Student: The target is a STAS/SEC14 domain-containing protein from Aureispira.

Target sequence: MNRIQKIQYKGKEIIYVNYGGLREPEMVKILNQVEQIILSDNKPHLQLTNISDAFATPGFMAAAKIFGKKTQNLTSKSAIVGITGVKALLLKSYNFVSGDKLKAFATEEEAKEYLVQ

Starting nanobody, numbered sequentially along the chain: QVQLQESGGGLVQAGESLRLSCAASGGTSRIKYLGWFRQAPGKEREFVASIDWPLDVVYAMDFVKGRFTISRDNSKNTLYLQMNSLKPEDTAVYYCAASDRDHTLQRPPNVDYWGQGTQVTVSS

The predicted pose of the binder on its target:
Amino acid sequence: MNRIQKIQYKGKEIIYVNYGGLREPEMVKILNQVEQIILSDNKPHLQLTNISDAFATPGFMAAAKIFGKKTQNLTSKSAIVGITGVKALLLKSYNFVSGDKLKAFATEEEAKEYLVQ
Amino acid sequence: QVQLQESGGGLVQAGESLRLSCAASGGTSRIKYLGWFRQAPGKEREFVASIDWPLDVVYAMDFVKGRFTISRDNSKNTLYLQMNSLKPEDTAVYYCAASDRDHTLQRPPNVDYWGQGTQVTVSS
């Protein structure tokens, strides 16, 4: 499965990241890969993250906040799906340090439409 | 000269899977991008997915995510397309494509080398 992809949607490139079914060690590896891609590209980006069926541990959240702080100046829009229950509190915590750019949606289709507006 | 040889096409029923292979030979160290296009009857070739070969970054059309997986075997200079949950609309000739330039492999004019194609037919 390609966990990280640059998706073409309605003429725009979206960095798509799918954490579905993963746990912390693998989730942190993927996060680090996404960071390297964004910093290496060194241009504004659109990001869609799917965290359905994944568990956002304290360790992953610590790494994600560092990622958000490092990449916020290269983030045009960022969307996430799969936020349920206690994950909503983690979203607020992430936004506090990442410039309040991550918005949650119920479906990937809604997220993609927001990103290409 | 870079040469591309596809294999793995065939006739399958909707919901089944196929894996396409593309063996690259002849000057493969020059390849920057290697990927897949497809052409349904009466339509233009459309981009499916590609890999930035040196950096291992995947580019794909939106319809690919969740159903198709692109991967490679560096020891064999072989690119794969794993196609799951196939639909009749996926019926097409699938072409391996390569570029030795610094362009993403997302449009036919960006392709430097084409394979001959392999037919995939998905019956309902």
């Amino acid at each position: 499965m390609n966990r990280i992809q640059k998706i073409q949607y309605k003429g725009k490139e979206i960095i798509y990241v799918n954490y579905g079914g993963l746990r912390e060690p693998e989730m942190v590896k993927i996060l680090n890969q996404v960071e390297q891609i964004i910093l290496s590209d060194n241009k504004p980006h659109l990001q869609l993250t799917n965290i359905s069926d994944a568990f956002a541990t304290p360790g992953f959240m610590a790494a994600a906040k560092i990622f958000g702080k490092k990449t916020q100046n290269l983030t045009s829009k960022s969307a996430i799906v799969g936020i349920t229950g206690v994950k909503a509190l983690l979203l607020k915590s992430y936004n506090f340090v990442s410039g309040d750019k991550l918005k949650a949606f119920a479906t990937e289709e809604e997220a993609k439409e927001y990103l290409v507006q | 000269q870079v040469q591309l040889q596809e294999s793995g096409g065939g006739l399958v029923q909707a919901g089944e899977s196929l894996r396409l292979s593309c063996a690259a030979s002849g000057g493969t160290s020059r390849i920057k991008y290697l990927g897949w296009f497809r052409q349904a009857p009466g339509k233009e070739r459309e981009f499916v997915a590609s890999i930035d070969w040196p950096l291992d970054v995947v580019y794909a059309m939106d319809f690919v995510k969740g159903r198709f997986t692109i991967s490679r075997d560096n020891s064999k200079n072989t690119l794969y397309l794993q196609m799951n949950s196939l639909k009749p609309e996926d019926t097409a000739v699938y072409y391996c494509a390569a570029s030795d330039r610094d362009h993403t492999l997302q449009r036919p004019p960006n392709v430097d080398y084409w394979g001959q194609g392999t037919q995939v037919t998905v019956s309902s």

Tutor: All structures and outcomes here are predictions from a model, with no experimental check.

Student: What happens with V57E, Y59W and Q106L in the nanobody?

Tutor: Together they are predicted to be very harmful. In the starting design, V57 and Y59 of CDR2 rest against target K6, while Q106 of CDR3 touches and hydrogen-bonds to target Q8. The variant has no reliable placement on the target, so we cannot read its contacts or blame one substitution.

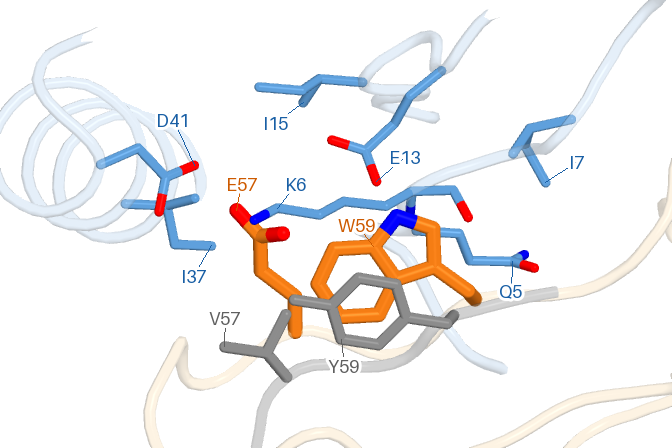
Y59W and V57E overlaid on the earlier pose near target K6, E13 and I37, with old side chains gray, new ones orange and target residues blue. Only one of the repeated predictions is pictured each time, with dashes for its possible hydrogen bonds; the text follows the consensus of the predictions, so the two can differ.

Student: How about K32Y, V57L, T104N and P108R?

Tutor: This is a much poorer predicted binder, again without a dependable pose. Of the four original residues, only V57 steadily touches the target. The others, in CDR1 and CDR3, could influence loop shape, but the contacts do not identify the cause.

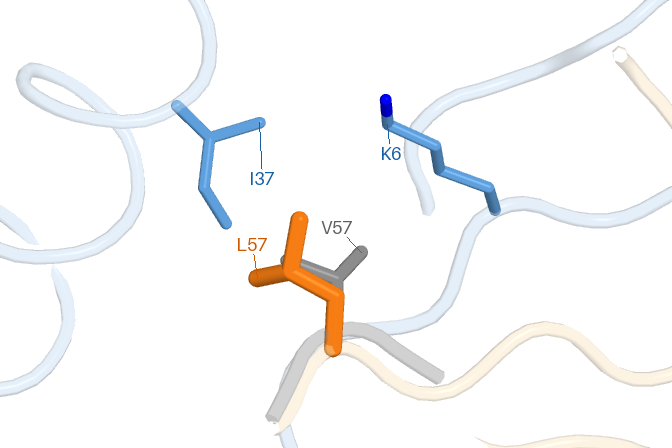
V57L overlaid on the earlier pose beside target K6 and I37.

Student: And V57H alone?

Tutor: That substitution is predicted to be strongly harmful. Valine lies against target K6, whose side chain has a long hydrocarbon stem below its charged tip. Histidine leaves the complex unresolved, perhaps because a polar ring suits that stem less well than a nonpolar side chain.

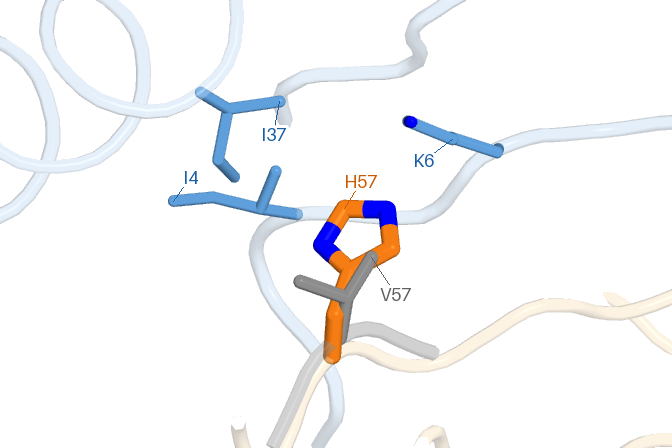
V57H overlaid on the earlier pose near target I4, K6 and I37.

Student: What about V57Q, V58Y, Y59T and Q106N?

Tutor: They make a far poorer predicted binder, which the model cannot place with confidence. Binder V58 normally touches target N2 and forms a backbone hydrogen bond with K6, part of a target strand. Changing it with both neighbors may disturb that pairing, though the shorter amide at 106 could contribute too.

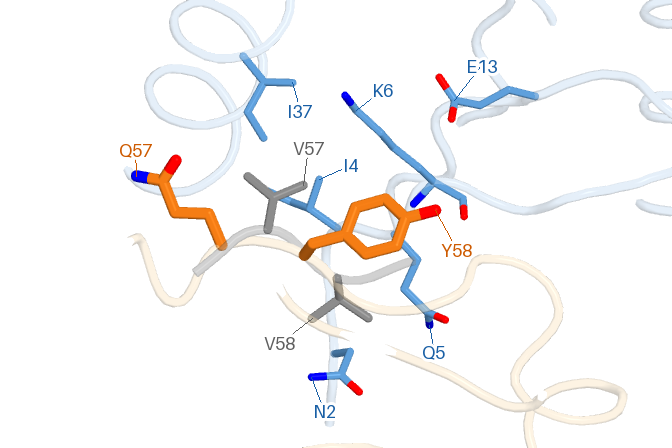
V58Y and V57Q overlaid on the earlier pose near target N2, Q5, K6 and I37.

Student: What does Y59T do by itself?

Tutor: It is predicted to be very harmful. Tyrosine offers a broad ring for target K6 to lie against, and with threonine no convincing pose emerges. The small side chain probably cannot cover the same surface. The starting design remains the best design so far.

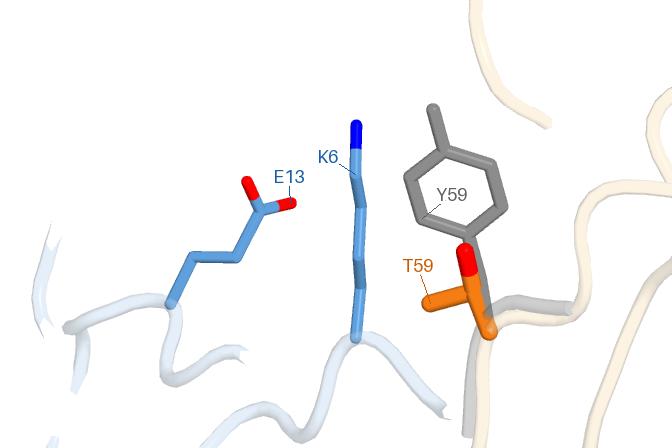
Y59T overlaid on the earlier pose beside target K6 and E13.

Student: Suppose we combine R30S, P54S and V57L.

Tutor: That gives a better predicted binder, and all three carry forward. Binder L57 keeps the contact with target K6 and also reaches I37 on a helix, while binder V58 gains contact with target Q5. Positions 30 and 54 have no steady contact before or after.

Leucine's extra reach toward a hydrophobic residue is a plausible explanation, but it is not isolated. V57L also appears in the earlier variant with K32Y, so the accompanying substitutions matter.

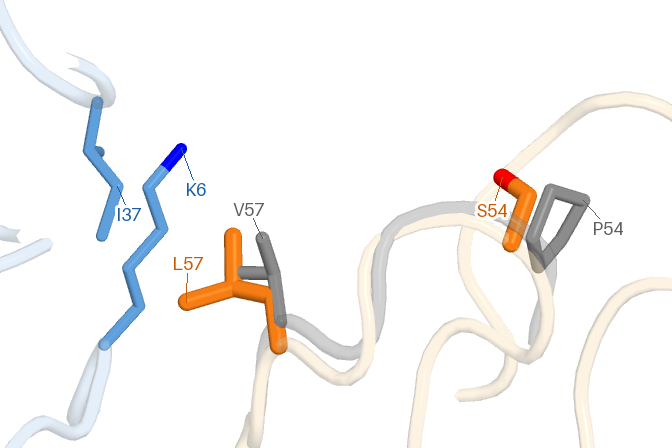
V57L and P54S, shown with target K6 and I37.

Student: What does L55R do to that design?

Tutor: It is predicted to be helpful. Leucine at this CDR2 position has no steady target contact, whereas arginine forms a salt bridge with D41 on the target helix. It also comes near the positive K6, but the attraction apparently outweighs that repulsion. With R55 added, this becomes the best design so far.

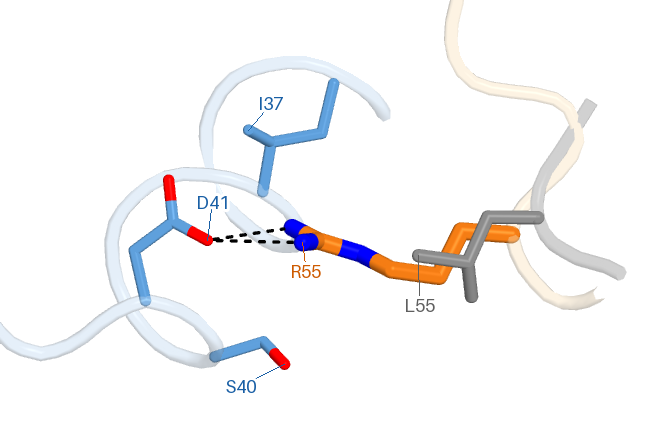
L55R beside target I37, S40 and D41.

Student: How do R55N, L57I, V58L and Y59W fare?

Tutor: The set is predicted to be highly harmful, and no trustworthy pose remains. Asparagine lacks the charge for the salt bridge to target D41, and the other three substitutions reshape the binder's surface around target K6. Either change could matter.

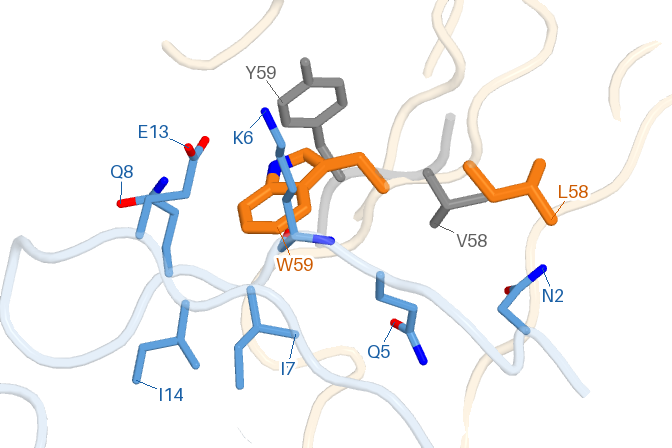
Y59W and V58L overlaid on the earlier pose near target N2, Q5, K6 and E13.

Student: And R55Q, V58S and Y59V?

Tutor: Here too we get a much poorer predicted binder with an uncertain placement. Glutamine removes the charge facing target D41, serine offers less nonpolar surface to N2 and Q5, and valine takes away the ring beside K6. Their separate effects are unknown.

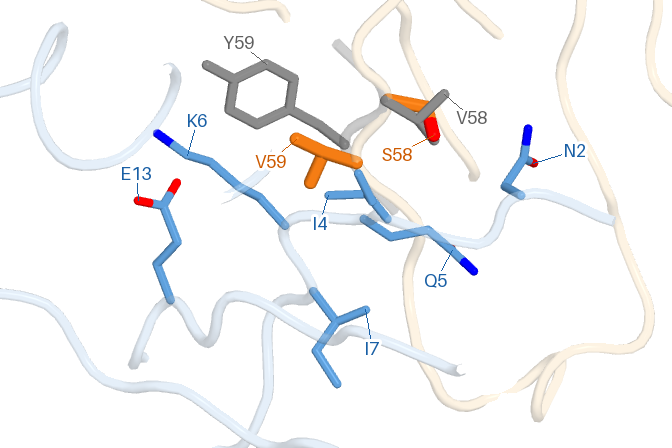
V58S and Y59V overlaid on the earlier pose near target N2, Q5 and K6.

Student: What about R55K, L57F and Y59F?

Tutor: These are predicted to be very harmful, despite keeping the positive charge at 55 and the ring at 59. The model finds no clear pose. Lysine may not reproduce arginine's geometry at target D41, or phenylalanine may fit poorly between K6 and I37. Keeping a residue's chemical class does not guarantee its fit.

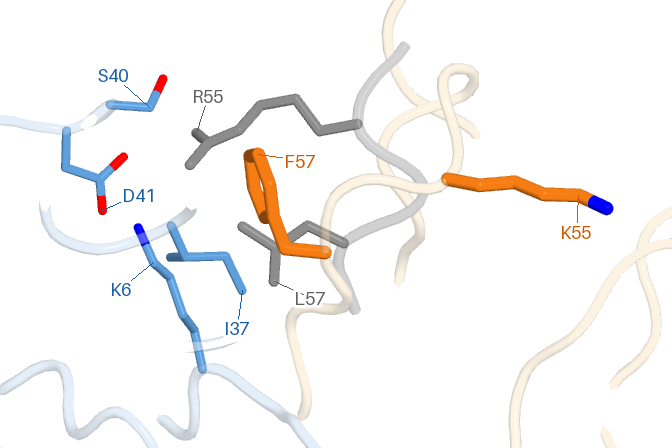
L57F and R55K overlaid on the earlier pose near target K6, I37 and D41.

Student: What comes of R55Q, L57M, V58T and Y59F?

Tutor: A far poorer predicted binder results, with no settled position on the target. The charge that pairs with target D41 is gone, and threonine adds a polar group where valine meets N2 and Q5. With positions 57 and 59 changing too, the cause stays open.

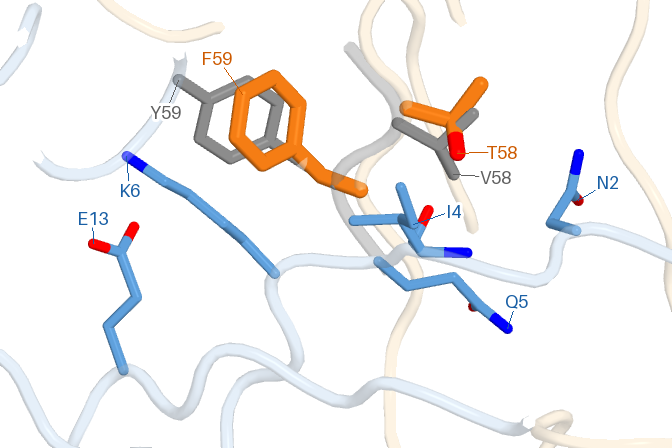
Y59F and V58T overlaid on the earlier pose near target N2, Q5 and K6.

Student: How about R55N, V58F, Y59F and Q106R?

Tutor: This combination is predicted to be strongly harmful and yields no reliable complex. Besides removing the partner for target D41, it puts a bulky ring in place of the compact V58 and a charge at the position facing target Q8. Any of these might unsettle the interface. The design with L55R is still the best design so far.

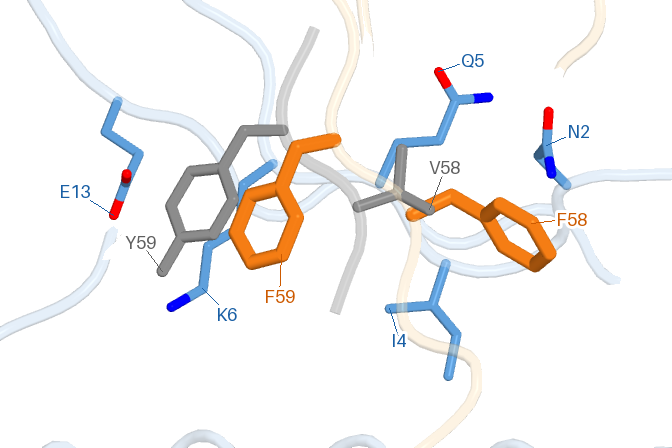
V58F and Y59F near target N2, Q5, K6 and E13.

Student: What happens with L34M, W53Y, Q106L and P109T?

Tutor: The variant is a better predicted binder, and all four substitutions are kept. Binder L106 still touches target Q8 but gives up glutamine's hydrogen bond, so that bond appears dispensable. Positions 34, 53 and 109 make no steady contact in either design.

Meanwhile, binder R55 gains a hydrogen bond to the backbone of target I37. A small adjustment of the loops might explain this, but no single substitution can take the credit.

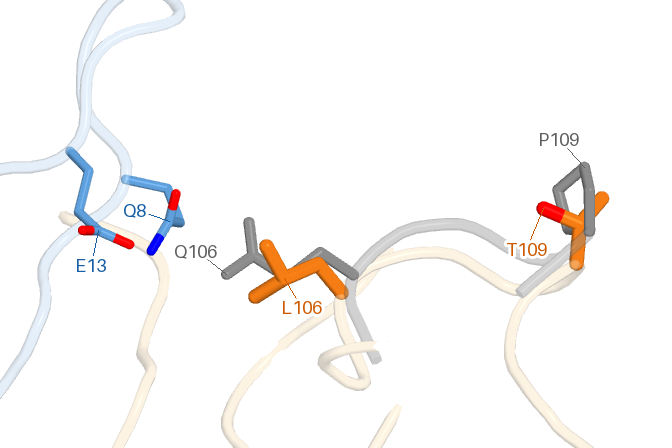
Q106L and P109T, shown with target Q8 and E13.

Student: From there, what do R55N, L57M and Y59R do?

Tutor: They are predicted to be very harmful. Binder N55 loses both the salt bridge to target D41 and the hydrogen bond to I37, while M57 retains contact with K6 and I37. Binder R59 still touches K6 and gains a salt bridge with target E13, but it places a positive charge next to that lysine.

Farther away, framework residues T69 and I70 lose their contacts with target M1 and N2. The new salt bridge seems too little to offset all this.

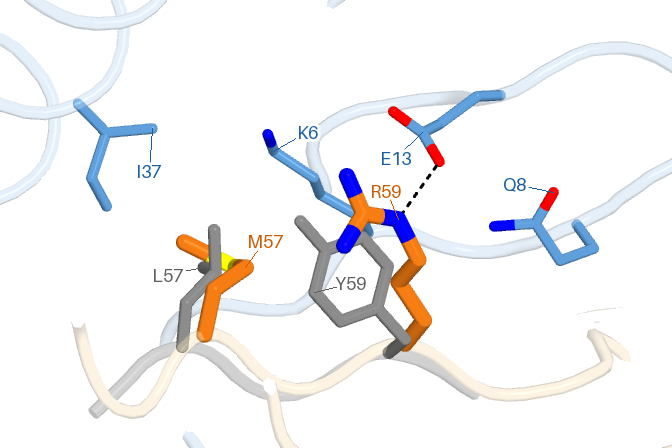
L57M and Y59R near target K6, Q8, E13 and I37.

Student: And L57E, V58W and L106S?

Tutor: That is a much poorer predicted binder, whose placement is unresolved. Glutamate might seem a match for target K6, but L57 also touches the hydrophobic I37, a poor neighbor for a charge. Tryptophan may crowd target N2 and Q5, and serine offers less surface to Q8. These remain possibilities, since all three change together.

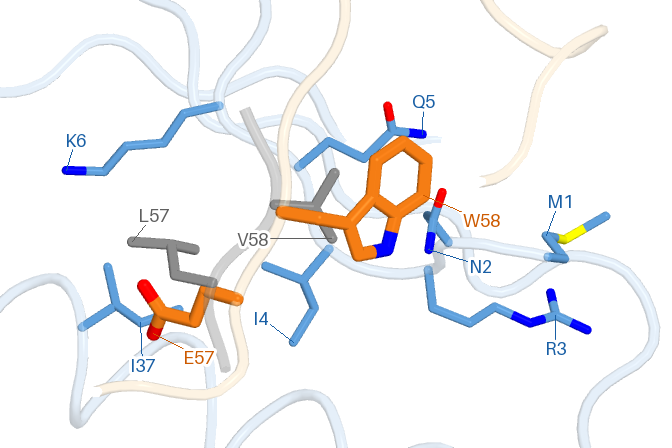
V58W and L57E overlaid on the earlier pose near target N2, Q5, K6 and I37.

Student: What about Y59M alone?

Tutor: It is predicted to be harmful, though the drop is not drastic. Methionine lies against target K6 just as tyrosine does, so the contacts alone do not explain it. A flexible chain may support the lysine less well than a flat, rigid ring. Tyrosine stays.

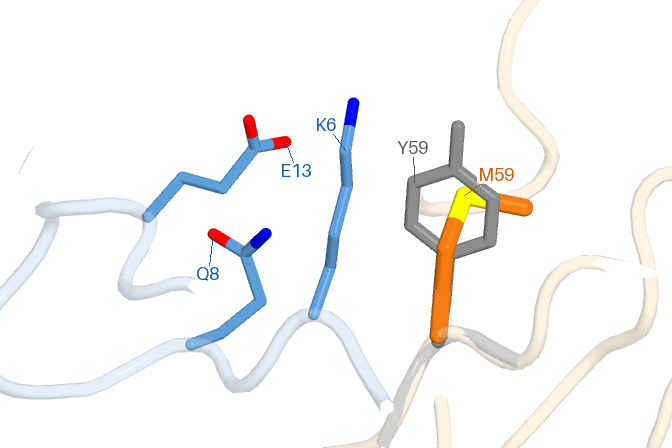
Y59M beside target K6, Q8 and E13.

Student: How do R55A, Y59F and L106I turn out?

Tutor: They give a far poorer predicted binder without a credible pose. Alanine cannot make arginine's bonds to target D41 and I37, phenylalanine drops the hydroxyl from the ring beside K6, and isoleucine changes the shape facing Q8. Y59F never appears alone, so the hydroxyl's importance remains unknown.

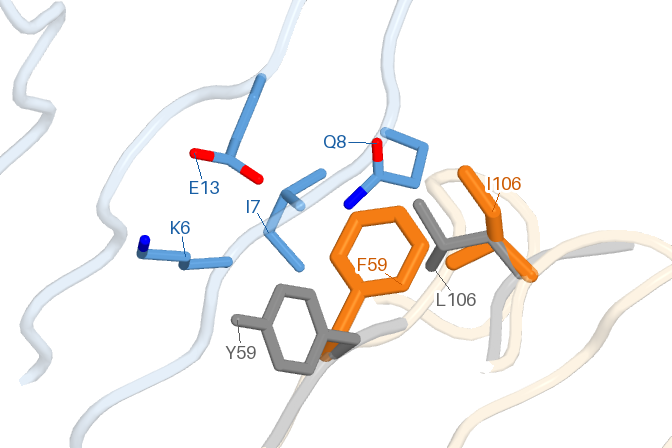
Y59F and L106I overlaid on the earlier pose near target K6, Q8 and E13.

Student: Which design is best overall?

Tutor: The one carrying R30S, L34M, W53Y, P54S, L55R, V57L, Q106L and P109T. It is a far better predicted binder than the start, and its interface is modelled with confidence.

Final sequence: QVQLQESGGGLVQAGESLRLSCAASGGTSSIKYMGWFRQAPGKEREFVASIDYSRDLVYAMDFVKGRFTISRDNSKNTLYLQMNSLKPEDTAVYYCAASDRDHTLLRPTNVDYWGQGTQVTVSS

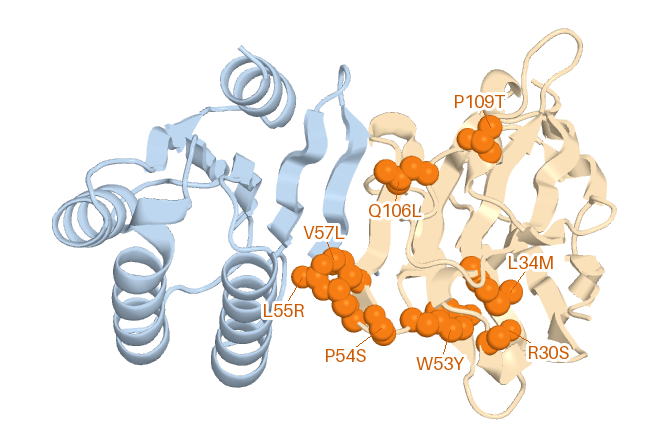
The whole final complex, with the target pale blue, the binder pale orange and side chains that differ from the start as orange spheres.

Student: What does this target want from a binder?

Tutor: The predictions favor backbone pairing along the target strand containing K6 and Q8, supplied by binder V58, A60 and D62. The framework does much of the work. Binder D62 forms a salt bridge with target K112 and touches I7 and Y9, while K65 pairs with target E108 and touches I7 and Y16. Binder M61 meets target Q8, and T69 and I70 hold the target's first two residues. These framework positions are never varied, so their tolerance is unknown.

In CDR2, the predictions favor arginine at 55 to reach target D41 and the I37 backbone, leucine at 57 to span K6 and I37, and tyrosine at 59 against K6. Compact valine at 58 is the cautious choice, although its replacements only appear in combinations. In CDR3, leucine at 106 can meet target Q8 without a hydrogen bond.

The clearest things to avoid are histidine at 57 and threonine or methionine at 59. Every variant that replaces R55, or changes several of positions 57 to 59 at once, is also a much poorer predicted binder.